# Case Study: A Nanobody Against a Chagasin-Domain Protein

The target is the proteinase inhibitor I42 chagasin domain-containing protein from Cytophagales.

Target sequence: MKTRLAIALIIITTWSCQQKPKLMGTTIKVGESITHELEGNPTTGYTWQYKAESPEIVKITEEIVSENKDGMVGTPSKFKYKIKGIKSGSTQILFTYQRSWEKDVAPAQTDTLTVNVE

Starting nanobody, numbered sequentially along the chain: QVQLVESGGGLVQPGGSLRLSCAASGSTFITLYSGWYRQAPGKQRELVAHIPLSGELDYADSVKGRFTISRDNAKNTVYLQMNSLKPEDTAVYYCNEMTLKRIPGSDGSYTRYDSWGQGTQVTVSS

Every structure and binding outcome below is a computational estimate drawn from predicted interfaces; none has been measured.

## 1. S54A/R112L

Carrying S54A in CDR2 and R112L in CDR3, the complex with the target is predicted to be less stable than the starting design, which remains the current lead. S54 hydrogen-bonds to the target's T43 through both backbone and side chain; A54 keeps only the backbone bond. R112 forms a salt bridge with the target's E62 and hydrogen bonds to T47 and the backbone of W48. L112 retains only packing against T47 and I64. Lost polar contacts may explain the result, but the two substitutions cannot be separated here.

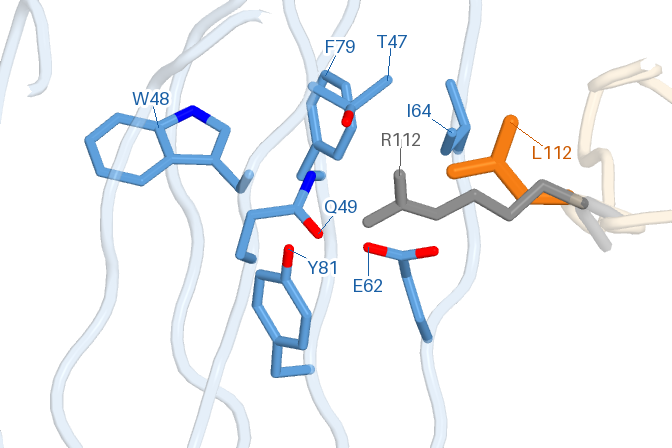
R112L near the target's T47, E62 and I64, with the old side chain in gray, the new one in orange and target residues in blue. These views use one predicted model apiece and draw its polar contacts as dashes; only those that persist from model to model count as bonds in the text.

## 2. G108N

The G108N mutant, changed in CDR3, is expected to bind tighter than the current lead, and it becomes the new lead. G108 has only slight contact with the target's I64, V65 and S66. N108 gains a backbone-to-backbone hydrogen bond with S66, while its side chain bonds to the S66 backbone and packs against the same residue. The likely benefit is a polar side chain where glycine has none.

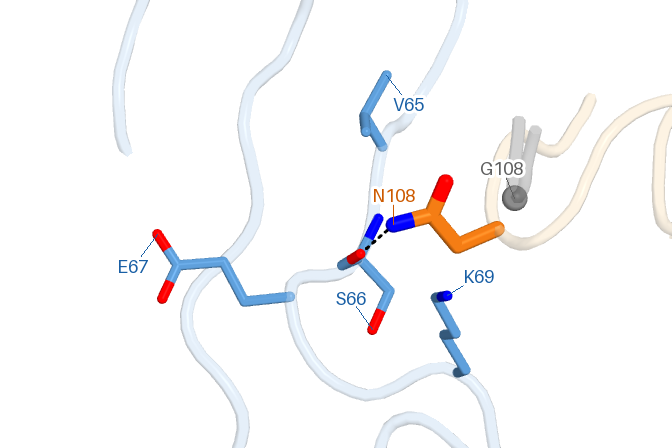
G108N beside the target's V65, S66, E67 and K69.

## 3. H50L/N108P

The H50L/N108P mutant, altered in CDR2 and CDR3, is modelled as engaging the target about as strongly as the current lead, which stays in place. L50 packs against the target's W101, as H50 does. P108 keeps the backbone bond to S66 but loses the side-chain one, and now touches K69 as well as S66. Added nonpolar contact may offset the missing hydrogen bond, though the pairing leaves each effect unresolved.

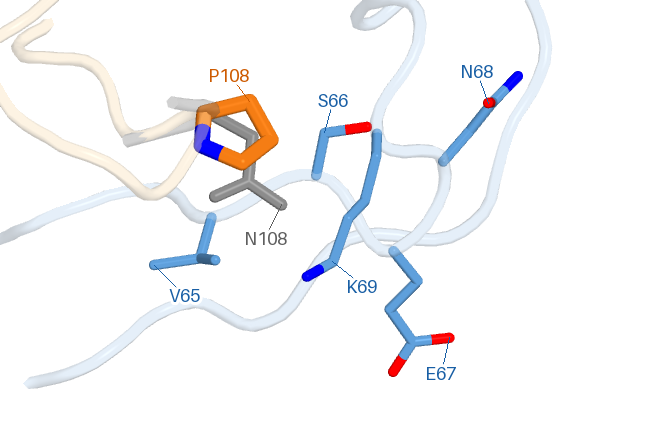
N108P beside the target's V65, S66, E67, N68 and K69.

## 4. S54Y/R112S

Carrying S54Y in CDR2 and R112S in CDR3, the complex with the target is predicted to be far less stable than the current lead, which is retained. Y54 keeps the backbone bond to the target's T43 and packs against it, but loses the serine side chain's hydrogen bonds. S112 still hydrogen-bonds to E62, without arginine's salt bridge or its bonds to T47 and W48. Serine is short and uncharged, a plausible handicap beside an acidic residue, but Y54 may contribute too.

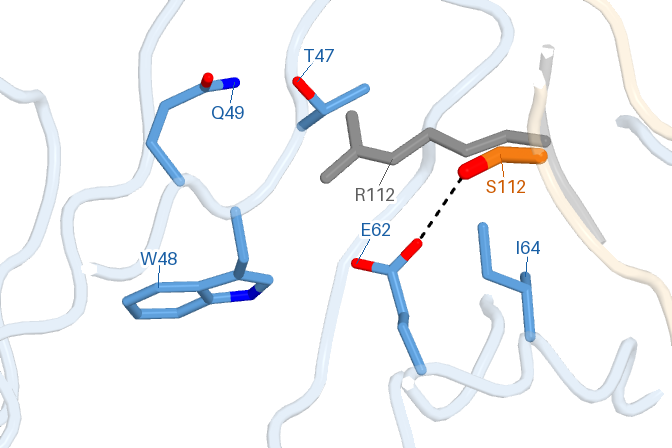
R112S near the target's T47, W48, Q49, E62 and I64.

## 5. R112L

The R112L mutant, a single CDR3 change, is expected to bind more weakly than the current lead, which is unchanged. The salt bridge to the target's E62 disappears, as do the hydrogen bonds to T47 and the W48 backbone; L112 only packs against T47 and I64. Elsewhere, D58 loses its hydrogen bond to W101. With no second substitution to confuse matters, the result suggests that leucine's nonpolar contact does not replace arginine's charge and polarity.

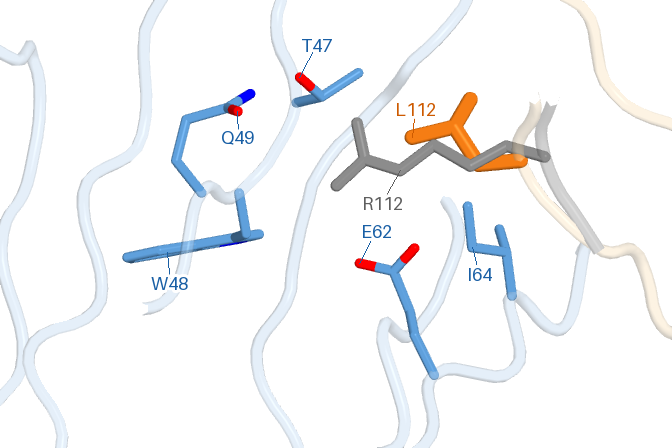
R112L near the target's T47, W48, Q49, E62 and I64.

## 6. N108D/R112N

The N108D/R112N mutant, with both changes in CDR3, is modelled as engaging the target less strongly than the current lead, which is kept. D108 holds the backbone bond to the target's S66 but loses the side-chain bond. N112 makes only marginal contact with T47, E62 and I64. The whole pose also shifts: S54 loses its backbone bond to T43, and Y33 leaves G45. Losing arginine's positive charge beside E62 is a plausible factor, but the effect of N108D remains hidden.

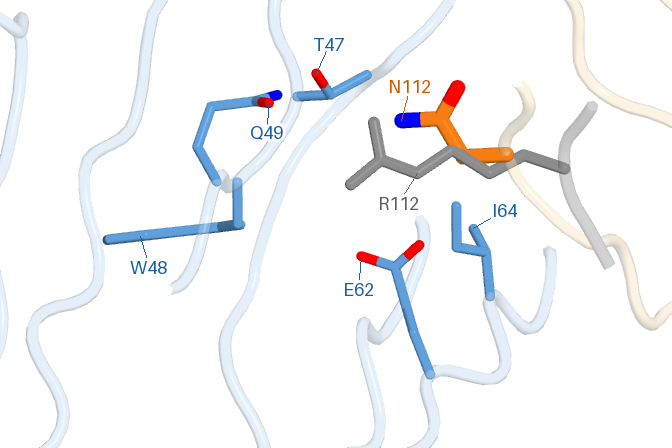
R112N near the target's T47, W48, Q49, E62 and I64.

## 7. P52F/S54A

Carrying P52F and S54A, both in CDR2, the complex with the target is predicted to be more stable than the current lead, and this mutant takes over as lead. P52 has little contact with the target, whereas F52 packs against T44, G45, R99 and W101. A54 gives up the serine side chain's hydrogen bonds but keeps the backbone bond to T43 and packs against T43 and T44. Nearby, E56 gains a salt bridge with the target's R99. The larger aromatic surface at 52 is a reasonable explanation, though the pair is not yet separated.

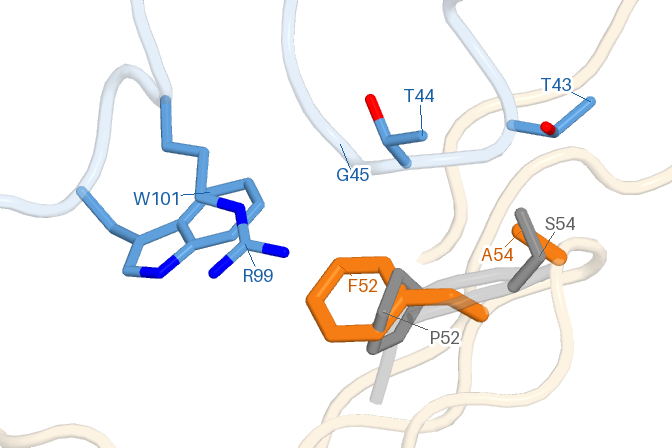
P52F and S54A near the target's T43, T44, G45, R99 and W101.

## 8. F52W

The F52W mutant, changed in CDR2, is expected to bind far more weakly than the current lead, which stands. W52 still packs against the target's G45, R99 and W101 but loses T44. Its neighbors suffer as well: A54 no longer packs against T43 or T44, and Y33 loses G45. Tryptophan is aromatic like phenylalanine but bulkier, so the extra size may be what disturbs this patch.

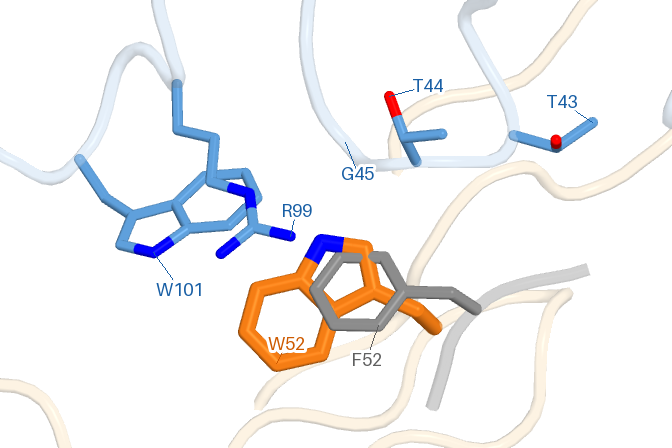
F52W near the target's T43, T44, G45, R99 and W101.

## 9. T99V/R112L

The T99V/R112L mutant, with both changes in CDR3, is modelled as engaging the target less strongly than the current lead, which remains. Neither T99 nor V99 has a steady contact with the target. At 112, the salt bridge to E62 and the hydrogen bonds to T47 and W48 are lost again, leaving packing against T47 and I64. The missing charge pairing is the likelier cause, in keeping with R112L alone.

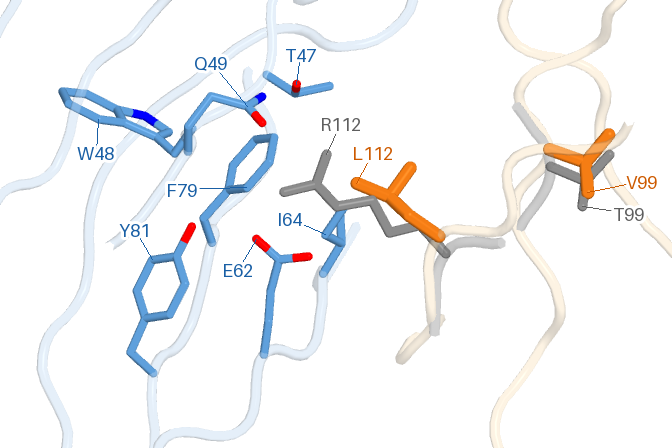
R112L and T99V, with the target's T47, E62, I64 and neighboring residues.

## 10. Y33L

Carrying Y33L in CDR1, the complex with the target is predicted to be less stable than the current lead, which is retained. Y33 packs against the target's G45 and W101; L33 reaches only W101. A54 also loses its packing against T44, despite new contacts from M98 to T47 and S109 to E63. Leucine lacks tyrosine's aromatic ring, which may matter beside W101.

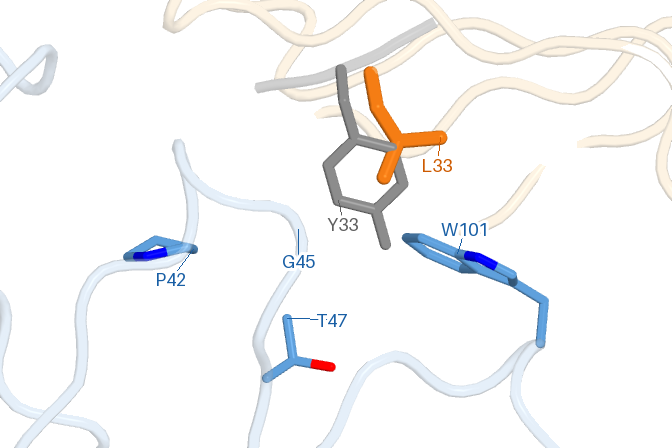
Y33L near the target's P42, G45, T47 and W101.

## 11. S109V

The S109V mutant, changed in CDR3, is expected to bind about as tightly as the current lead, which is unchanged. S109 hydrogen-bonds to the target's E63; V109 instead packs against E63 and V65. D107 gains contact with K69, while I30 loses V73. Nonpolar packing may simply compensate for the lost hydrogen bond.

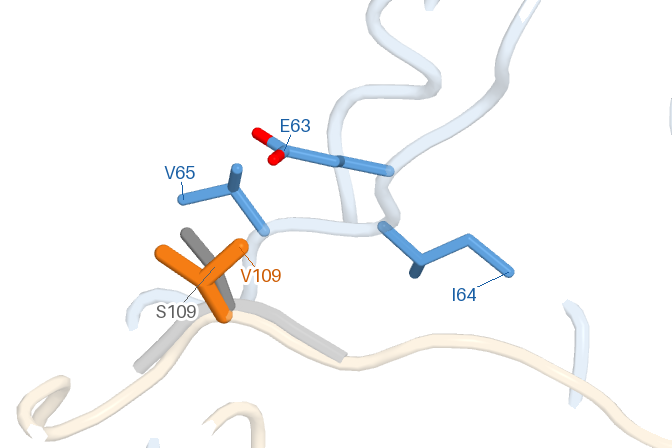
S109V beside the target's E63, I64 and V65.

## 12. F52W/Y110N

The F52W/Y110N mutant, altered in CDR2 and CDR3, is modelled as engaging the target far less strongly than the current lead, which is kept. W52 packs against the target's T44, R99 and W101 and hydrogen-bonds to the T44 backbone, but loses G45. N110 preserves the backbone bond to I64 and adds a side-chain bond to that residue's backbone, yet gives up Y110's packing against V73. Tryptophan's bulk is again a plausible problem, given F52W alone; the share due to Y110N is unknown.

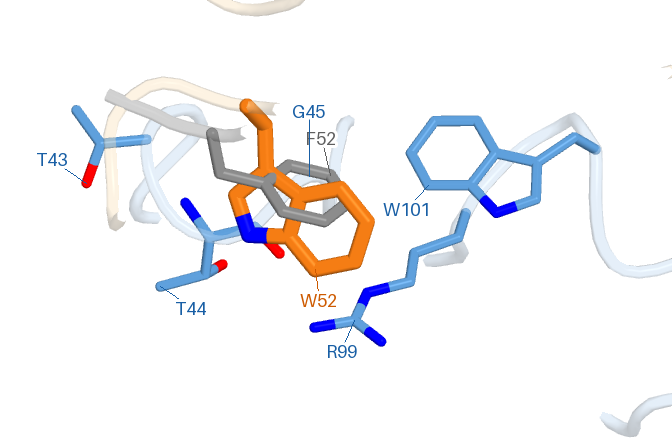
F52W near the target's T43, T44, G45, R99 and W101.

## 13. A54H

Carrying A54H in CDR2, the complex with the target is predicted to be less stable than the current lead, which stays in place. A54 has a backbone bond to the target's T43 and packs against T43 and T44. H54 has no steady contact at all, and F52 loses R99. Histidine's larger side chain may be hard to accommodate here.

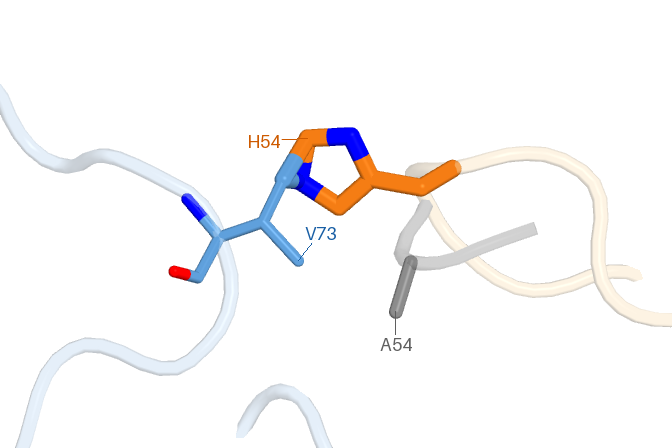
A54H with the target's V73, the old binder being laid onto the new pose.

## 14. Y110Q

The Y110Q mutant, changed in CDR3, is expected to bind more weakly than the current lead, which remains. Q110 keeps the backbone bond to the target's I64 but loses the tyrosine's packing against V73. I30 also leaves V73, and N108 loses its backbone bond to S66. Replacing an aromatic side chain with a polar one probably costs nonpolar contact.

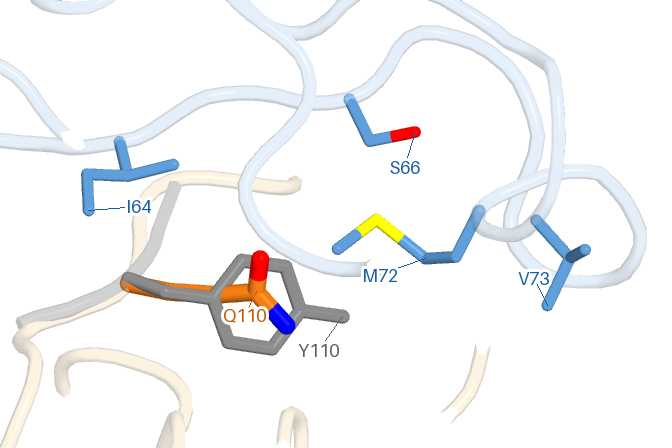
Y110Q near the target's I64, S66, M72 and V73.

## 15. A54S

The A54S mutant, a CDR2 change, is modelled as engaging the target about as strongly as the current lead, which is retained. S54 keeps the backbone bond to the target's T43 and the packing against T43 and T44, and its side chain adds a hydrogen bond to the T43 backbone. That extra bond brings no clear predicted gain. Since serine and alanine look equivalent beside F52, P52F probably accounts for most of the earlier improvement of P52F/S54A.

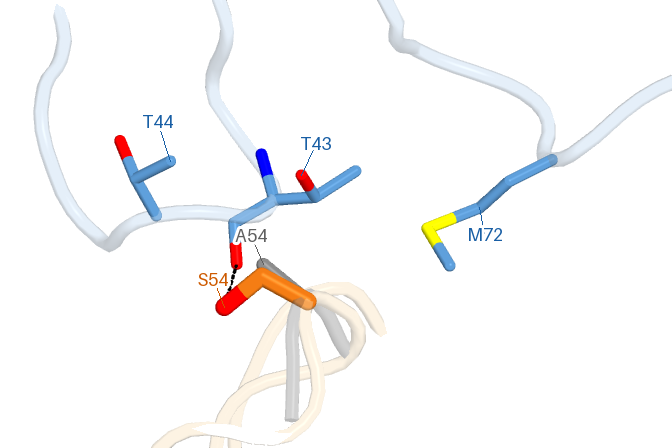
A54S near the target's T43, T44 and M72.

## 16. Y33F/F52N

Carrying Y33F in CDR1 and F52N in CDR2, the complex with the target is predicted to be less stable than the current lead, which is unchanged. F33 preserves the packing against the target's G45 and W101. N52 exchanges broad contact with T44, G45, R99 and W101 for one hydrogen bond to the T44 backbone, and A54 loses its packing against T43 and T44. The small polar side chain at 52 is the likelier weakness, though the pair is not separated.

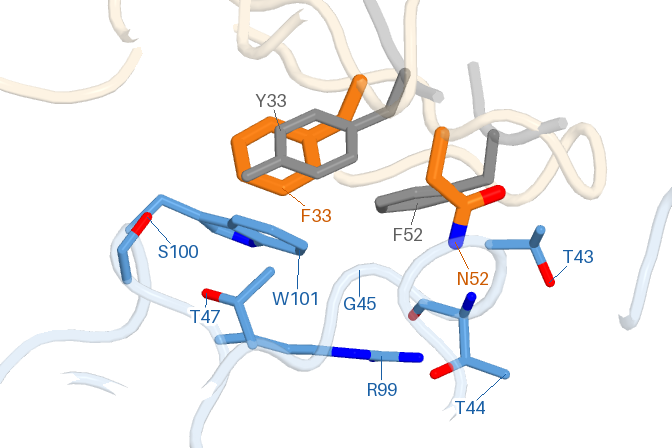
Y33F and F52N near the target's T43, T44, G45, T47, R99, S100 and W101.

## 17. N108F

The N108F mutant, changed in CDR3, is expected to bind about as tightly as the current lead, which stands. F108 keeps the backbone bond to the target's S66, loses the side-chain bond, and packs against S66, E67 and K69. The wider contact of a large aromatic side chain may make up for the lost polar one.

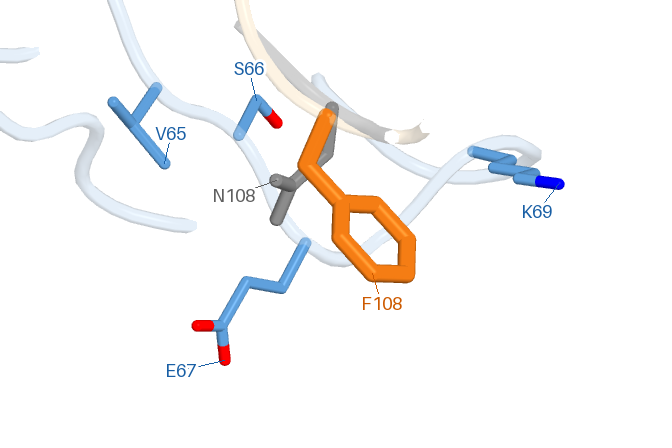
N108F beside the target's V65, S66, E67 and K69.

## 18. L32R/L100I

The L32R/L100I mutant, altered in CDR1 and CDR3, is modelled as engaging the target far less strongly than the current lead, which is kept. L32 packs against the target's P42 and T43; R32 retains only T43. L100 has slight contact with I64 and V73, and I100 has none that is steady. F52 also loses R99, and L53 loses T43. Placing a charge where leucine meets proline is a plausible cost, but the substitutions are not tested separately.

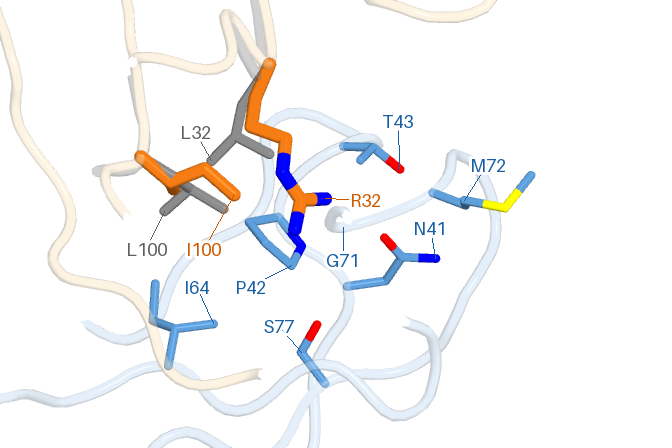
L32R and L100I near the target's N41, P42, T43, I64, G71, M72 and S77.

## The Final Design

The best design overall is the P52F/S54A mutant, which also carries G108N. It is predicted to bind far better than the starting nanobody.

Final nanobody: QVQLVESGGGLVQPGGSLRLSCAASGSTFITLYSGWYRQAPGKQRELVAHIFLAGELDYADSVKGRFTISRDNAKNTVYLQMNSLKPEDTAVYYCNEMTLKRIPGSDNSYTRYDSWGQGTQVTVSS

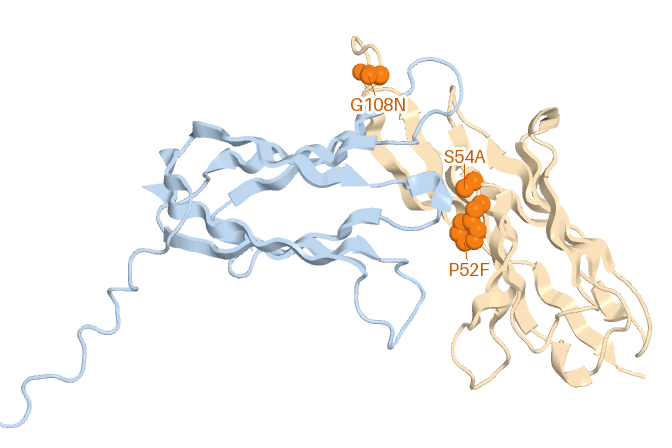
The whole final complex, with the target in pale blue, the binder in pale orange and the side chains that differ from the start as orange spheres.

## What This Target Wants from a Binder

The predictions favor a long, positively charged side chain at binder position 112, facing the target's E62, T47 and W48. Leucine alone is worse there; serine and asparagine appear only in weaker double mutants.

At position 52, they favor phenylalanine against T44, G45, R99 and W101. Tryptophan is best avoided, and asparagine looks poor, though it was tested only alongside Y33F. Position 54 suits a small residue: alanine and serine are equivalent, histidine is worse, and tyrosine is unresolved because it came with R112S.

Tyrosine is preferred over leucine at 33 and over glutamine at 110, consistent with aromatic contact to W101 and V73 respectively. Leucine at 32 suits P42 and T43, while the case against arginine there remains confounded by L100I.

Position 108 rewards a side chain that engages S66. Asparagine improves on glycine, phenylalanine does about as well as asparagine, and proline looks comparable in a double mutant. Position 109 is tolerant, accepting serine or valine beside E63. Overall, the predictions favor keeping arginine's charge near E62 and fitted nonpolar contact around W101, while avoiding excess bulk at 52 and 54.